Biochemist: The target here is a DUF4864 domain-containing protein from Alphaproteobacteria, and the site poses a mixed problem. Greasy and aromatic side chains from its helices and strands sit beside arginines and a lysine. A binder has to cover the first group without stranding the charges of the second. Our starting point is a 79-residue minibinder that meets the site with a loop near its start and two of its helices.

Target sequence: MKHMFRWVAVGLLMGLCATTAGAQGDPAQATVKRVIQEQLSAFAQGDKTGAYSYAAPVIQQRFSNPDIFMQMVTSGYPALISPKIVDFKDYEIRGGRVEQDVMIIASDGSAWMAHYSLQQMEDGLWRISGCWLEKLPGGFV
Starting binder sequence: DFEDYFDEEARALLYWPPNREQLLGYIDFMSRIFPGNPSVQRRLREFREKAKGADKEEIRLLGARLLELFDEEQAKAQQ

Here is the predicted structure of the unmutated complex.
């Protein structure tokens, strides 16, 4: 019990720094990684219905059908379309939410950090509730 | 913690680009889905002009305002 409290405190501090919590075999992170990979595959295949199915209700309420959602992605997030490199980085787990950083080398060679947010649904499935792209310097890859 | 809460809420709401390139892409998206709406087209031109000189925080604020415009116009289209 004292060890669990100390572990929680370390997790809180590391969570503020966005480092390494639960990297070793966390089933939630493994599932979240698969969800992100599957949505990226759907984007690459032009499978807009499949891509839309991975979006959380907060996203689906705003972009009310797969066509509108896909148009938003292709216009606002072109780096997610058929990237050359997808490299999963640090993540943080907070209850039914995961923040996952993914380094992207876009098809044009530009480098990005994709900051994904995911929520766990009542049925246990994970869905993407947000993504924003931070441009990285150089694109040296 | 109050600022951390707001930052998390902003990220959770954004399938929305917080940089100039992505903001301009979303403006283009909205122009295509509301092509016959002069009021929207005028506001999108204003957003595009403001984005040219905007810093990172102004870009994020413009993104939030653009999202509000999208929500408003989508709701009107469903009436």
């Amino acid at each position: 019990m004292k060890h669990m409290f100390r572990w929680v405190a370390v997790g809180l501090l590391m969570g503020l720094c966005a480092t390494t919590a639960g990297a070793q075999g966390d089933p939630a992170q493994a599932t979240v990684k698969r969800v992100i990979q599957e949505q990226l595959s759907a984007f690459a295949q032009g499978d807009k219905t499949g891509a839309y199915s991975y979006a959380a209700p907060v996203i689906q309420q705003r972009f009310s059908n797969p066509d509108i959602f896909m148009q938003m992605v292709t216009s606002g997030y072109p780096a997610l379309i058929s990237p050359k490199i997808v490299d999963f980085k640090d993540y943080e787990i907070r209850g039914g939410r995961v923040e996952q950083d993914v380094m992207i080398i876009a098809s044009d060679g530009s480098a990005w950090m994709a900051h994904y947010s995911l929520q766990q649904m009542e049925d246990g499935l994970w869905r993407i509730s947000g993504c924003w792209l931070e441009k990285l310097p150089g694109g040296f890859v | 913690d109050f600022e951390d809460y707001f930052d998390e809420e902003a990220r959770a709401l954004l399938y929305w680009p917080p940089n100039r390139e992505q903001l301009l892409g979303y403006i283009d998206f909205m122009s295509r889905i509301f092509p016959g709406n002069p009021s929207v087209q005028r506001r999108l031109r204003e957003f595009r002009e403001k984005a040219k000189g905007a810093d990172k925080e102004e870009i994020r604020l413009l993104g939030a305002r653009l999202l509000e415009l999208f929500d408003e116009e989508q709701a009107k289209a469903q009436q």

Structural biologist: One caution first. The structures, and every verdict on binding, are computed from how a structure prediction model scores the interface; nothing is measured, so whether any version really binds is unknown.

Biochemist: Then trial 1 is Glu8Leu. Glu8, in the binder's loop, forms a salt bridge with target Arg97. What does trading that charge for a greasy side chain do?

Structural biologist: It is predicted to be neutral, so the starting design remains the current lead. Leu8 finds no steady partner on the target, and binder Asn19 loses its hydrogen bond to the backbone of target Leu133. The salt bridge probably contributes little, as charge pairs exposed to water often do.

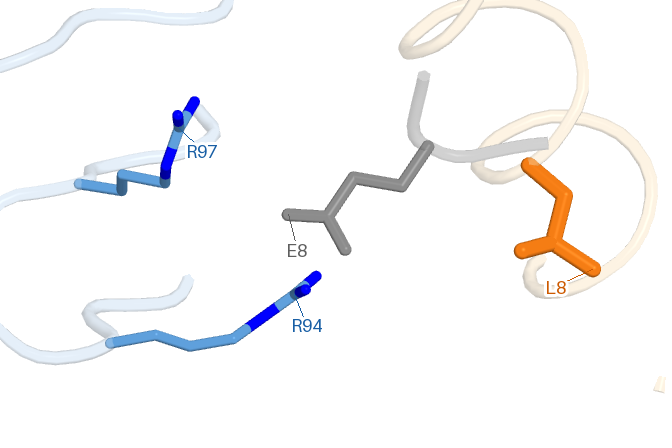
Close-up of Glu8Leu near target Arg94 and Arg97, with the old side chain in gray, the new one in orange and the target's residues in blue. These views use one predicted model apiece and draw its polar contacts as dashes; a bond that most other predictions lack is treated as absent in the text.

Biochemist: Trial 2 joins two mutations, Ala12Pro/Gln22Ser. Ala12 is in the loop, only grazing target Val58, Ser129 and Gly130. Gln22, on the binder's first helix, packs against target Leu133.

Structural biologist: The pair is a better predicted binder and becomes the current lead. Ser22 now hydrogen-bonds to the backbone of target Gly76, while Pro12 has no steady contact. The small polar serine may suit that spot, but the two mutations can't be separated. The Glu8 salt bridge disappears here too, again without visible harm.

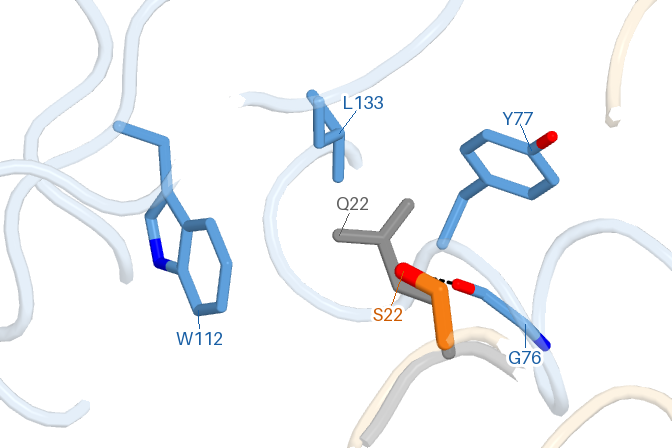
Close-up of Gln22Ser with target Gly76, Tyr77, Trp112 and Leu133.

Biochemist: Trial 3 is a triple, Leu14Phe/Phe70Arg/Gln74Asn. Leu14, in the loop, lightly touches target Cys131. On the binder's third helix, Phe70 packs on target Arg62 and Phe63, and Gln74 hydrogen-bonds to the backbone of Arg62.

Structural biologist: It ranks far lower, and the current lead stays. The model no longer places the binder with confidence, so there are no new contacts to interpret. Putting an arginine beside target Arg62 may add repulsion, but the trial can't say which mutation does the damage.

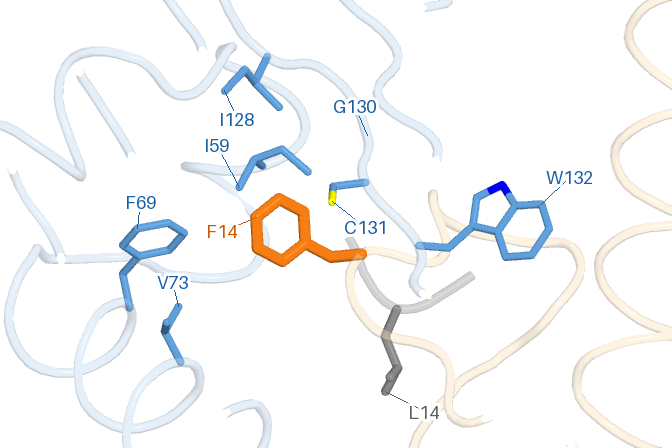
Close-up of Leu14Phe with target Ile59, Phe69, Val73, Ile128, Gly130, Cys131 and Trp132.

Biochemist: Trial 4 is Leu67Met, also on the third helix. Leu67 lies against target Arg62.

Structural biologist: No real change in predicted binding, so the current lead is kept. Met67 still packs on Arg62, although the pose shifts somewhat. The two side chains are similar in size and greasiness, which probably explains the tie.

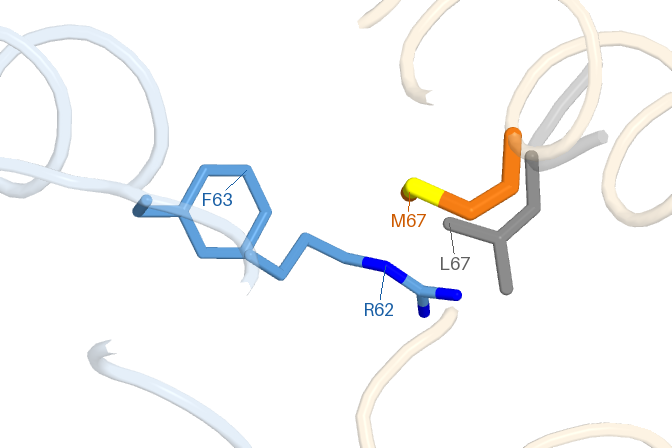
Close-up of Leu67Met with target Arg62 and Phe63.

Biochemist: Trial 5 is Tyr26Trp. Tyr26, on the first helix, packs against target Phe63 and Met72. Is there use for a larger ring?

Structural biologist: There seems to be: this is a better predicted binder, and it takes over as the current lead. Trp26 keeps both partners, adds packing on target Tyr77 and forms a hydrogen bond with it. The wider aromatic surface likely helps.

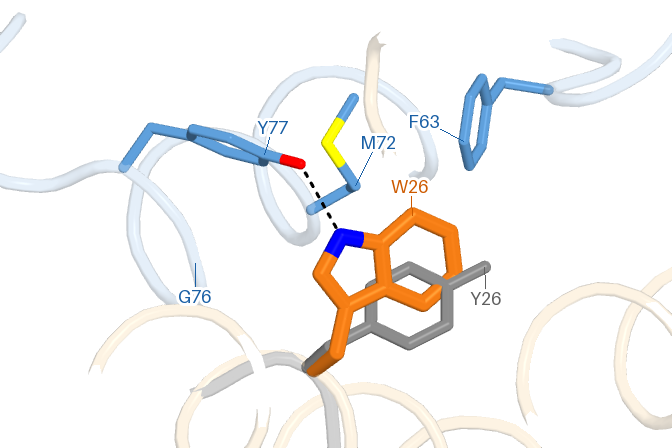
Close-up of Tyr26Trp with target Phe63, Met72, Gly76 and Tyr77.

Biochemist: Trial 6 puts in two tyrosines, Pro17Tyr/Ile33Tyr. Pro17, in the loop, just brushes target Tyr77, and Ile33, on the first helix, just brushes target Gln71.

Structural biologist: Together they are predicted to diminish binding severely, and the current lead holds. Tyr33 does pack on target Ile68, but Tyr17 gains no steady contact, the pose shifts, and binder Phe29 loses target Phe63. Added bulk may be forcing that shift, though neither tyrosine can be blamed alone.

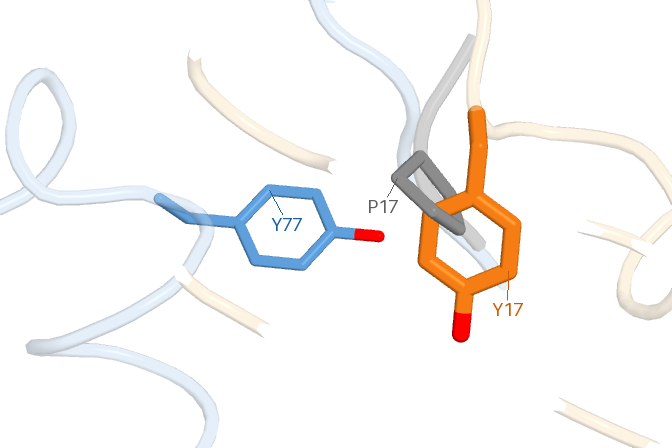
Close-up of Pro17Tyr with target Tyr77.

Biochemist: Trial 7 returns to the third helix with a single mutation, Phe70Thr. Phe70 is still packing on target Arg62 and Phe63.

Structural biologist: The mutation is predicted to be strongly deleterious, and the current lead stands. Once more the model finds no reliable placement for the binder. Threonine is small and has no ring, so it probably can't replace the greasy aromatic surface of Phe70. Here the loss belongs to this position alone.

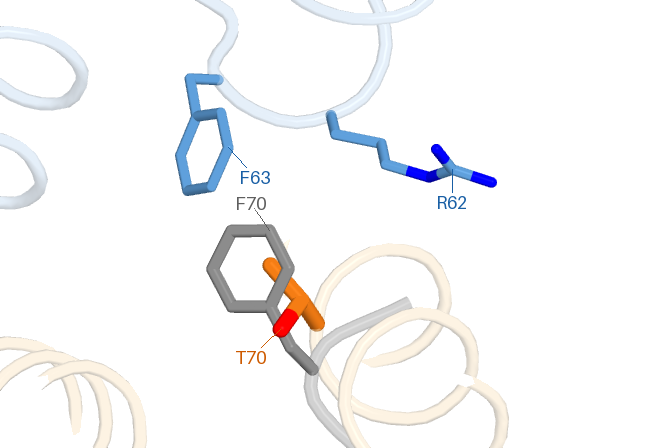
Close-up of Phe70Thr with target Arg62 and Phe63.

Biochemist: Trial 8 is Pro18Ala. Pro18, in the loop, packs on target Trp132, and alanine would offer less surface.

Structural biologist: Even so, it ranks far higher and becomes the current lead. Ala18 stays against Trp132, the pose shifts, and neighboring Asn19 now packs on target Trp112 as well. The smaller residue may let the loop settle better.

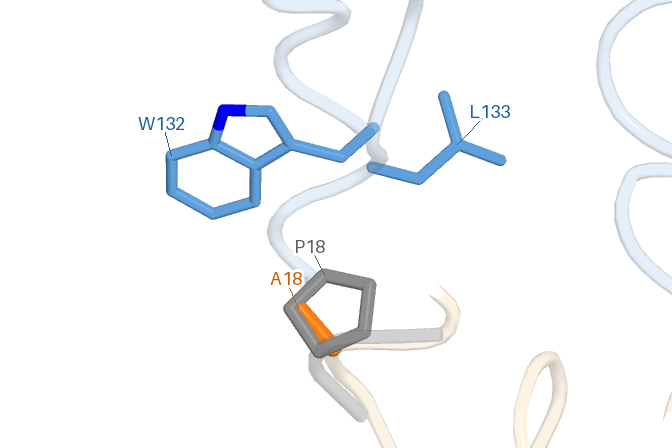
Close-up of Pro18Ala with target Trp132 and Leu133.

Biochemist: Trial 9 is Asn19Tyr. Asn19 now packs on target Trp112, and its side chain hydrogen-bonds to the backbone of target Leu133.

Structural biologist: It is a much poorer predicted binder, so the current lead is unchanged. Tyr19 still packs on Trp112, but the hydrogen bond to Leu133 is gone. That loss is a plausible cause, not a full one, since the same bond vanishes in trial 1 at no apparent cost.

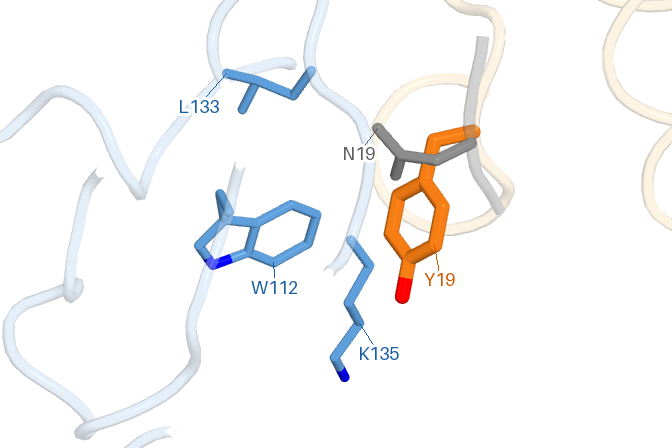
Close-up of Asn19Tyr with target Trp112, Leu133 and Lys135.

Biochemist: Trial 10 pairs Pro17Ala/Phe70Gly. Pro17 still only brushes target Tyr77, and Phe70 is packing on target Phe63.

Structural biologist: Predicted binding drops sharply, and the current lead remains. The binder again has no trustworthy placement. Glycine removes the whole side chain at position 70, which fits with the threonine result, but the share due to Pro17Ala is unknown.

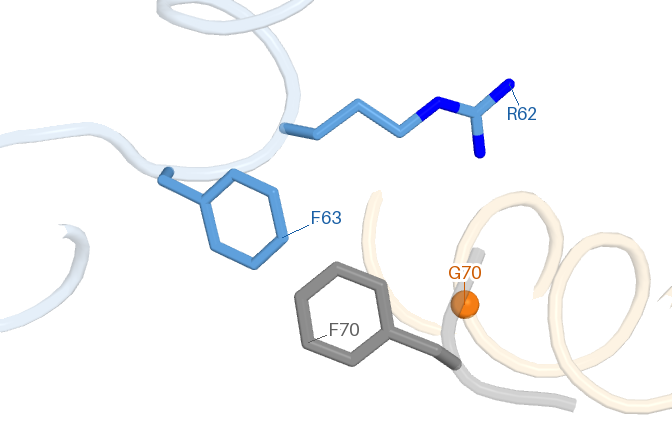
Close-up of Phe70Gly with target Arg62 and Phe63.

Biochemist: Trial 11 revisits the loop with Asn19Ile, replacing the same packing on target Trp112 and the same hydrogen bond to Leu133's backbone with a purely greasy side chain.

Structural biologist: This is also predicted to be highly deleterious, leaving the current lead in place. Ile19 packs on both Trp112 and Leu133, yet it cannot make the side-chain hydrogen bond, and binder Trp16 lets go of target Trp132. As with tyrosine, keeping the greasy contact doesn't make up for what is lost.

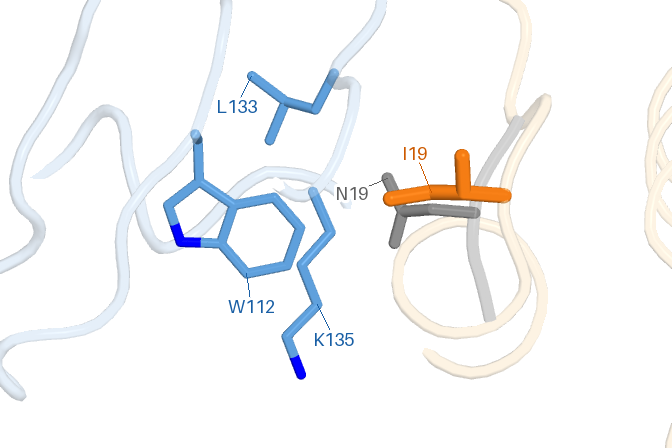
Close-up of Asn19Ile with target Trp112, Leu133 and Lys135.

Biochemist: Trial 12 is Phe29Met. On the first helix, Phe29 packs against target Phe63, Ile68, Gln71 and Met72.

Structural biologist: It ranks lower, and the current lead carries on. Met29 keeps only Met72. Methionine is greasy but lacks the flat ring, which may be why it covers less of this patch.

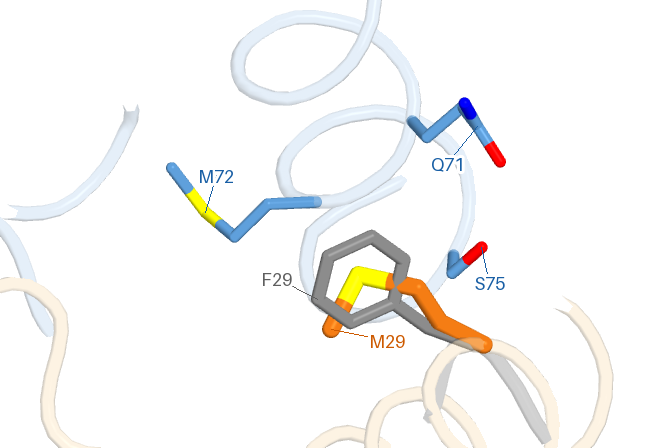
Close-up of Phe29Met with target Gln71, Met72 and Ser75, the old binder laid onto the new pose.

Biochemist: Trial 13 is Arg32Phe, farther along the same helix. Arg32 hydrogen-bonds to target Ser75.

Structural biologist: It comes out about even, so the current lead is retained. Phe32 packs on target Gln71 instead, the pose shifts, and the backbone of binder Pro12 gains a hydrogen bond to target Arg62. One modest contact seems to be exchanged for others.

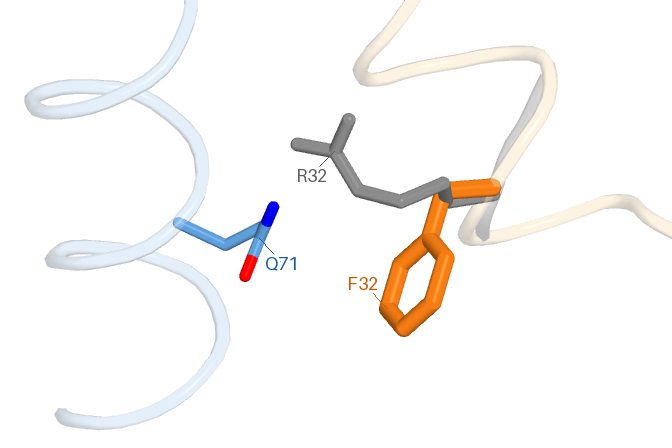
Close-up of Arg32Phe with target Gln71, the old binder laid onto the new pose.

Biochemist: Trial 14 is Glu21Trp. Glu21, near the start of the first helix, packs on target Trp112 and forms a salt bridge with target Lys135.

Structural biologist: That one is predicted to be neutral as well, and the current lead doesn't change. Trp21 packs on both Trp112 and Lys135. The extra aromatic surface may roughly offset the lost charge pair.

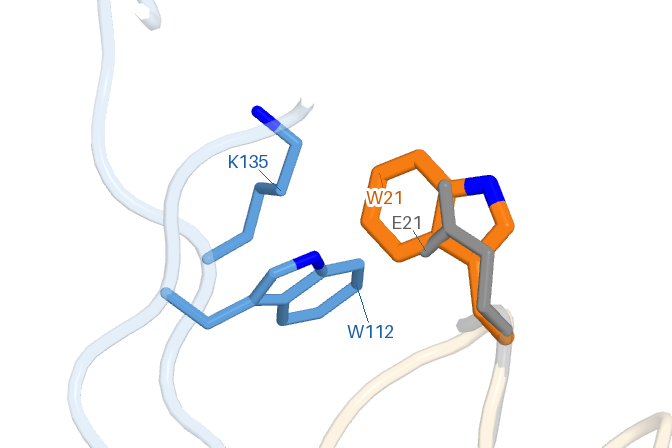
Close-up of Glu21Trp with target Trp112 and Lys135.

Biochemist: Trial 15 combines Leu14Met/Gly25Thr. Leu14 now packs on target Ile59 and Arg62 and shares a backbone-to-backbone hydrogen bond with Cys131. Gly25, on the first helix, lightly touches target Ser75 and Gly76.

Structural biologist: The pair is a far poorer predicted binder, and the current lead survives. Met14 moves to Tyr77 and Cys131, while Thr25 only grazes Gly76. The pose shifts: some helix contacts appear, but Tyr15 loses Phe69, and Trp16 loses both Trp132 and its backbone hydrogen bond to Tyr77. The disturbed loop probably matters, but which mutation disturbs it is unclear.

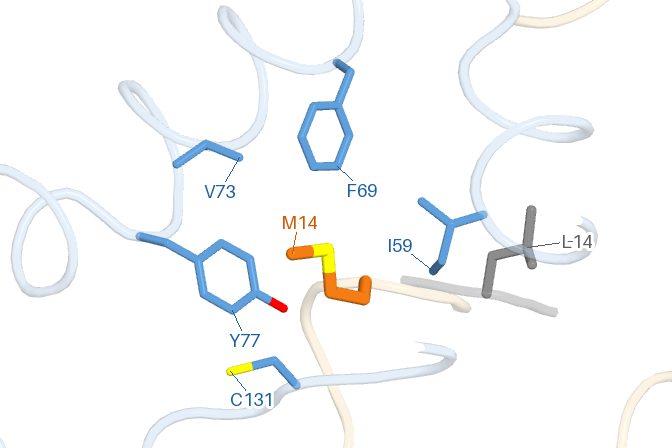
Close-up of Leu14Met with target Ile59, Phe69, Val73, Tyr77 and Cys131, the old binder laid onto the new pose.

Biochemist: Trial 16 is Tyr15Trp/Trp16Phe/Gln74Ile. Tyr15 packs on target Ile59, Phe69, Met72, Tyr77, Gly130 and Cys131, with a backbone hydrogen bond to Tyr77. Trp16 makes another backbone bond to Tyr77 and packs on Trp132. Gln74 still bonds to the backbone of Arg62.

Structural biologist: The triple is predicted to boost binding and becomes the current lead. Trp15 keeps most of its partners and adds target Val73 and Leu80. Phe16 gives up Trp132, which Pro12 now covers, and gains a backbone-to-backbone bond with Cys131. Ile74 merely grazes Arg62. Binder Arg11 also pairs with target Glu92, though it sits close to the like charge of Arg94. The larger ring at position 15 may help, but no single mutation can claim the gain.

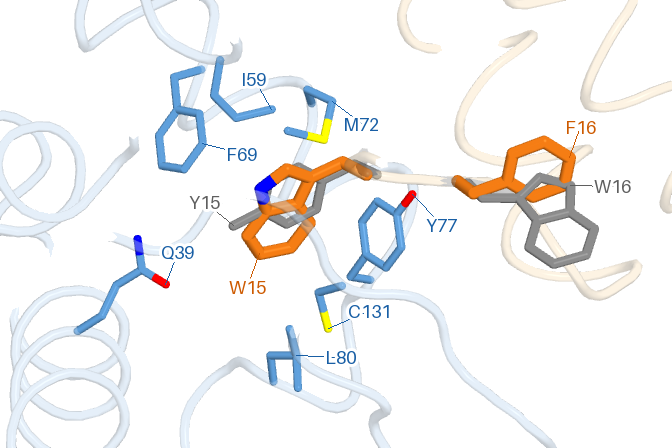
Close-up of Tyr15Trp and Trp16Phe with target Gln39, Ile59, Phe69, Met72, Tyr77, Leu80 and Cys131.

Biochemist: Where does the design end up?

Structural biologist: The version from trial 16 is the overall best, and it ranks far higher than the starting design.

Final binder sequence: DFEDYFDEEARPLLWFPANRESLLGWIDFMSRIFPGNPSVQRRLREFREKAKGADKEEIRLLGARLLELFDEEIAKAQQ

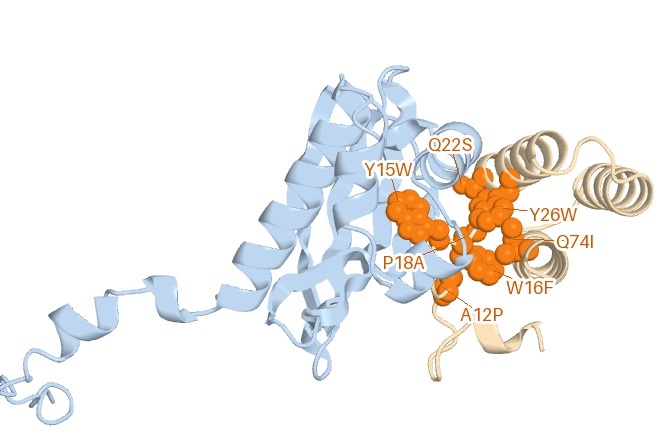
The whole final complex, with the target in pale blue, the binder in pale orange and the side chains that differ from the start as orange spheres.

Biochemist: So what does this target want from a binder?

Structural biologist: The predictions favor broad aromatic side chains over the greasy patch: Trp26 and Phe29 on the first helix, Phe70 on the third, and probably Trp15 in the loop. Position 70 is the strictest, since threonine alone is predicted to ruin binding, and the arginine and glycine combinations fare just as badly. In the loop, they favor a small residue at 18 and asparagine at 19, where greasy contact alone isn't enough.

Other positions are more forgiving. Losing the charge at 8 or 21, swapping Arg32 for phenylalanine, or putting methionine at 67 changes little. Pro12, Ser22, Phe16 and Ile74 all arrive in winning combinations, so their separate worth is open. What the predictions advise against is shrinking Phe70, trimming Phe29 or replacing Asn19. Changes at Leu14 and Pro17 call for caution too, although they have only been tried alongside other mutations.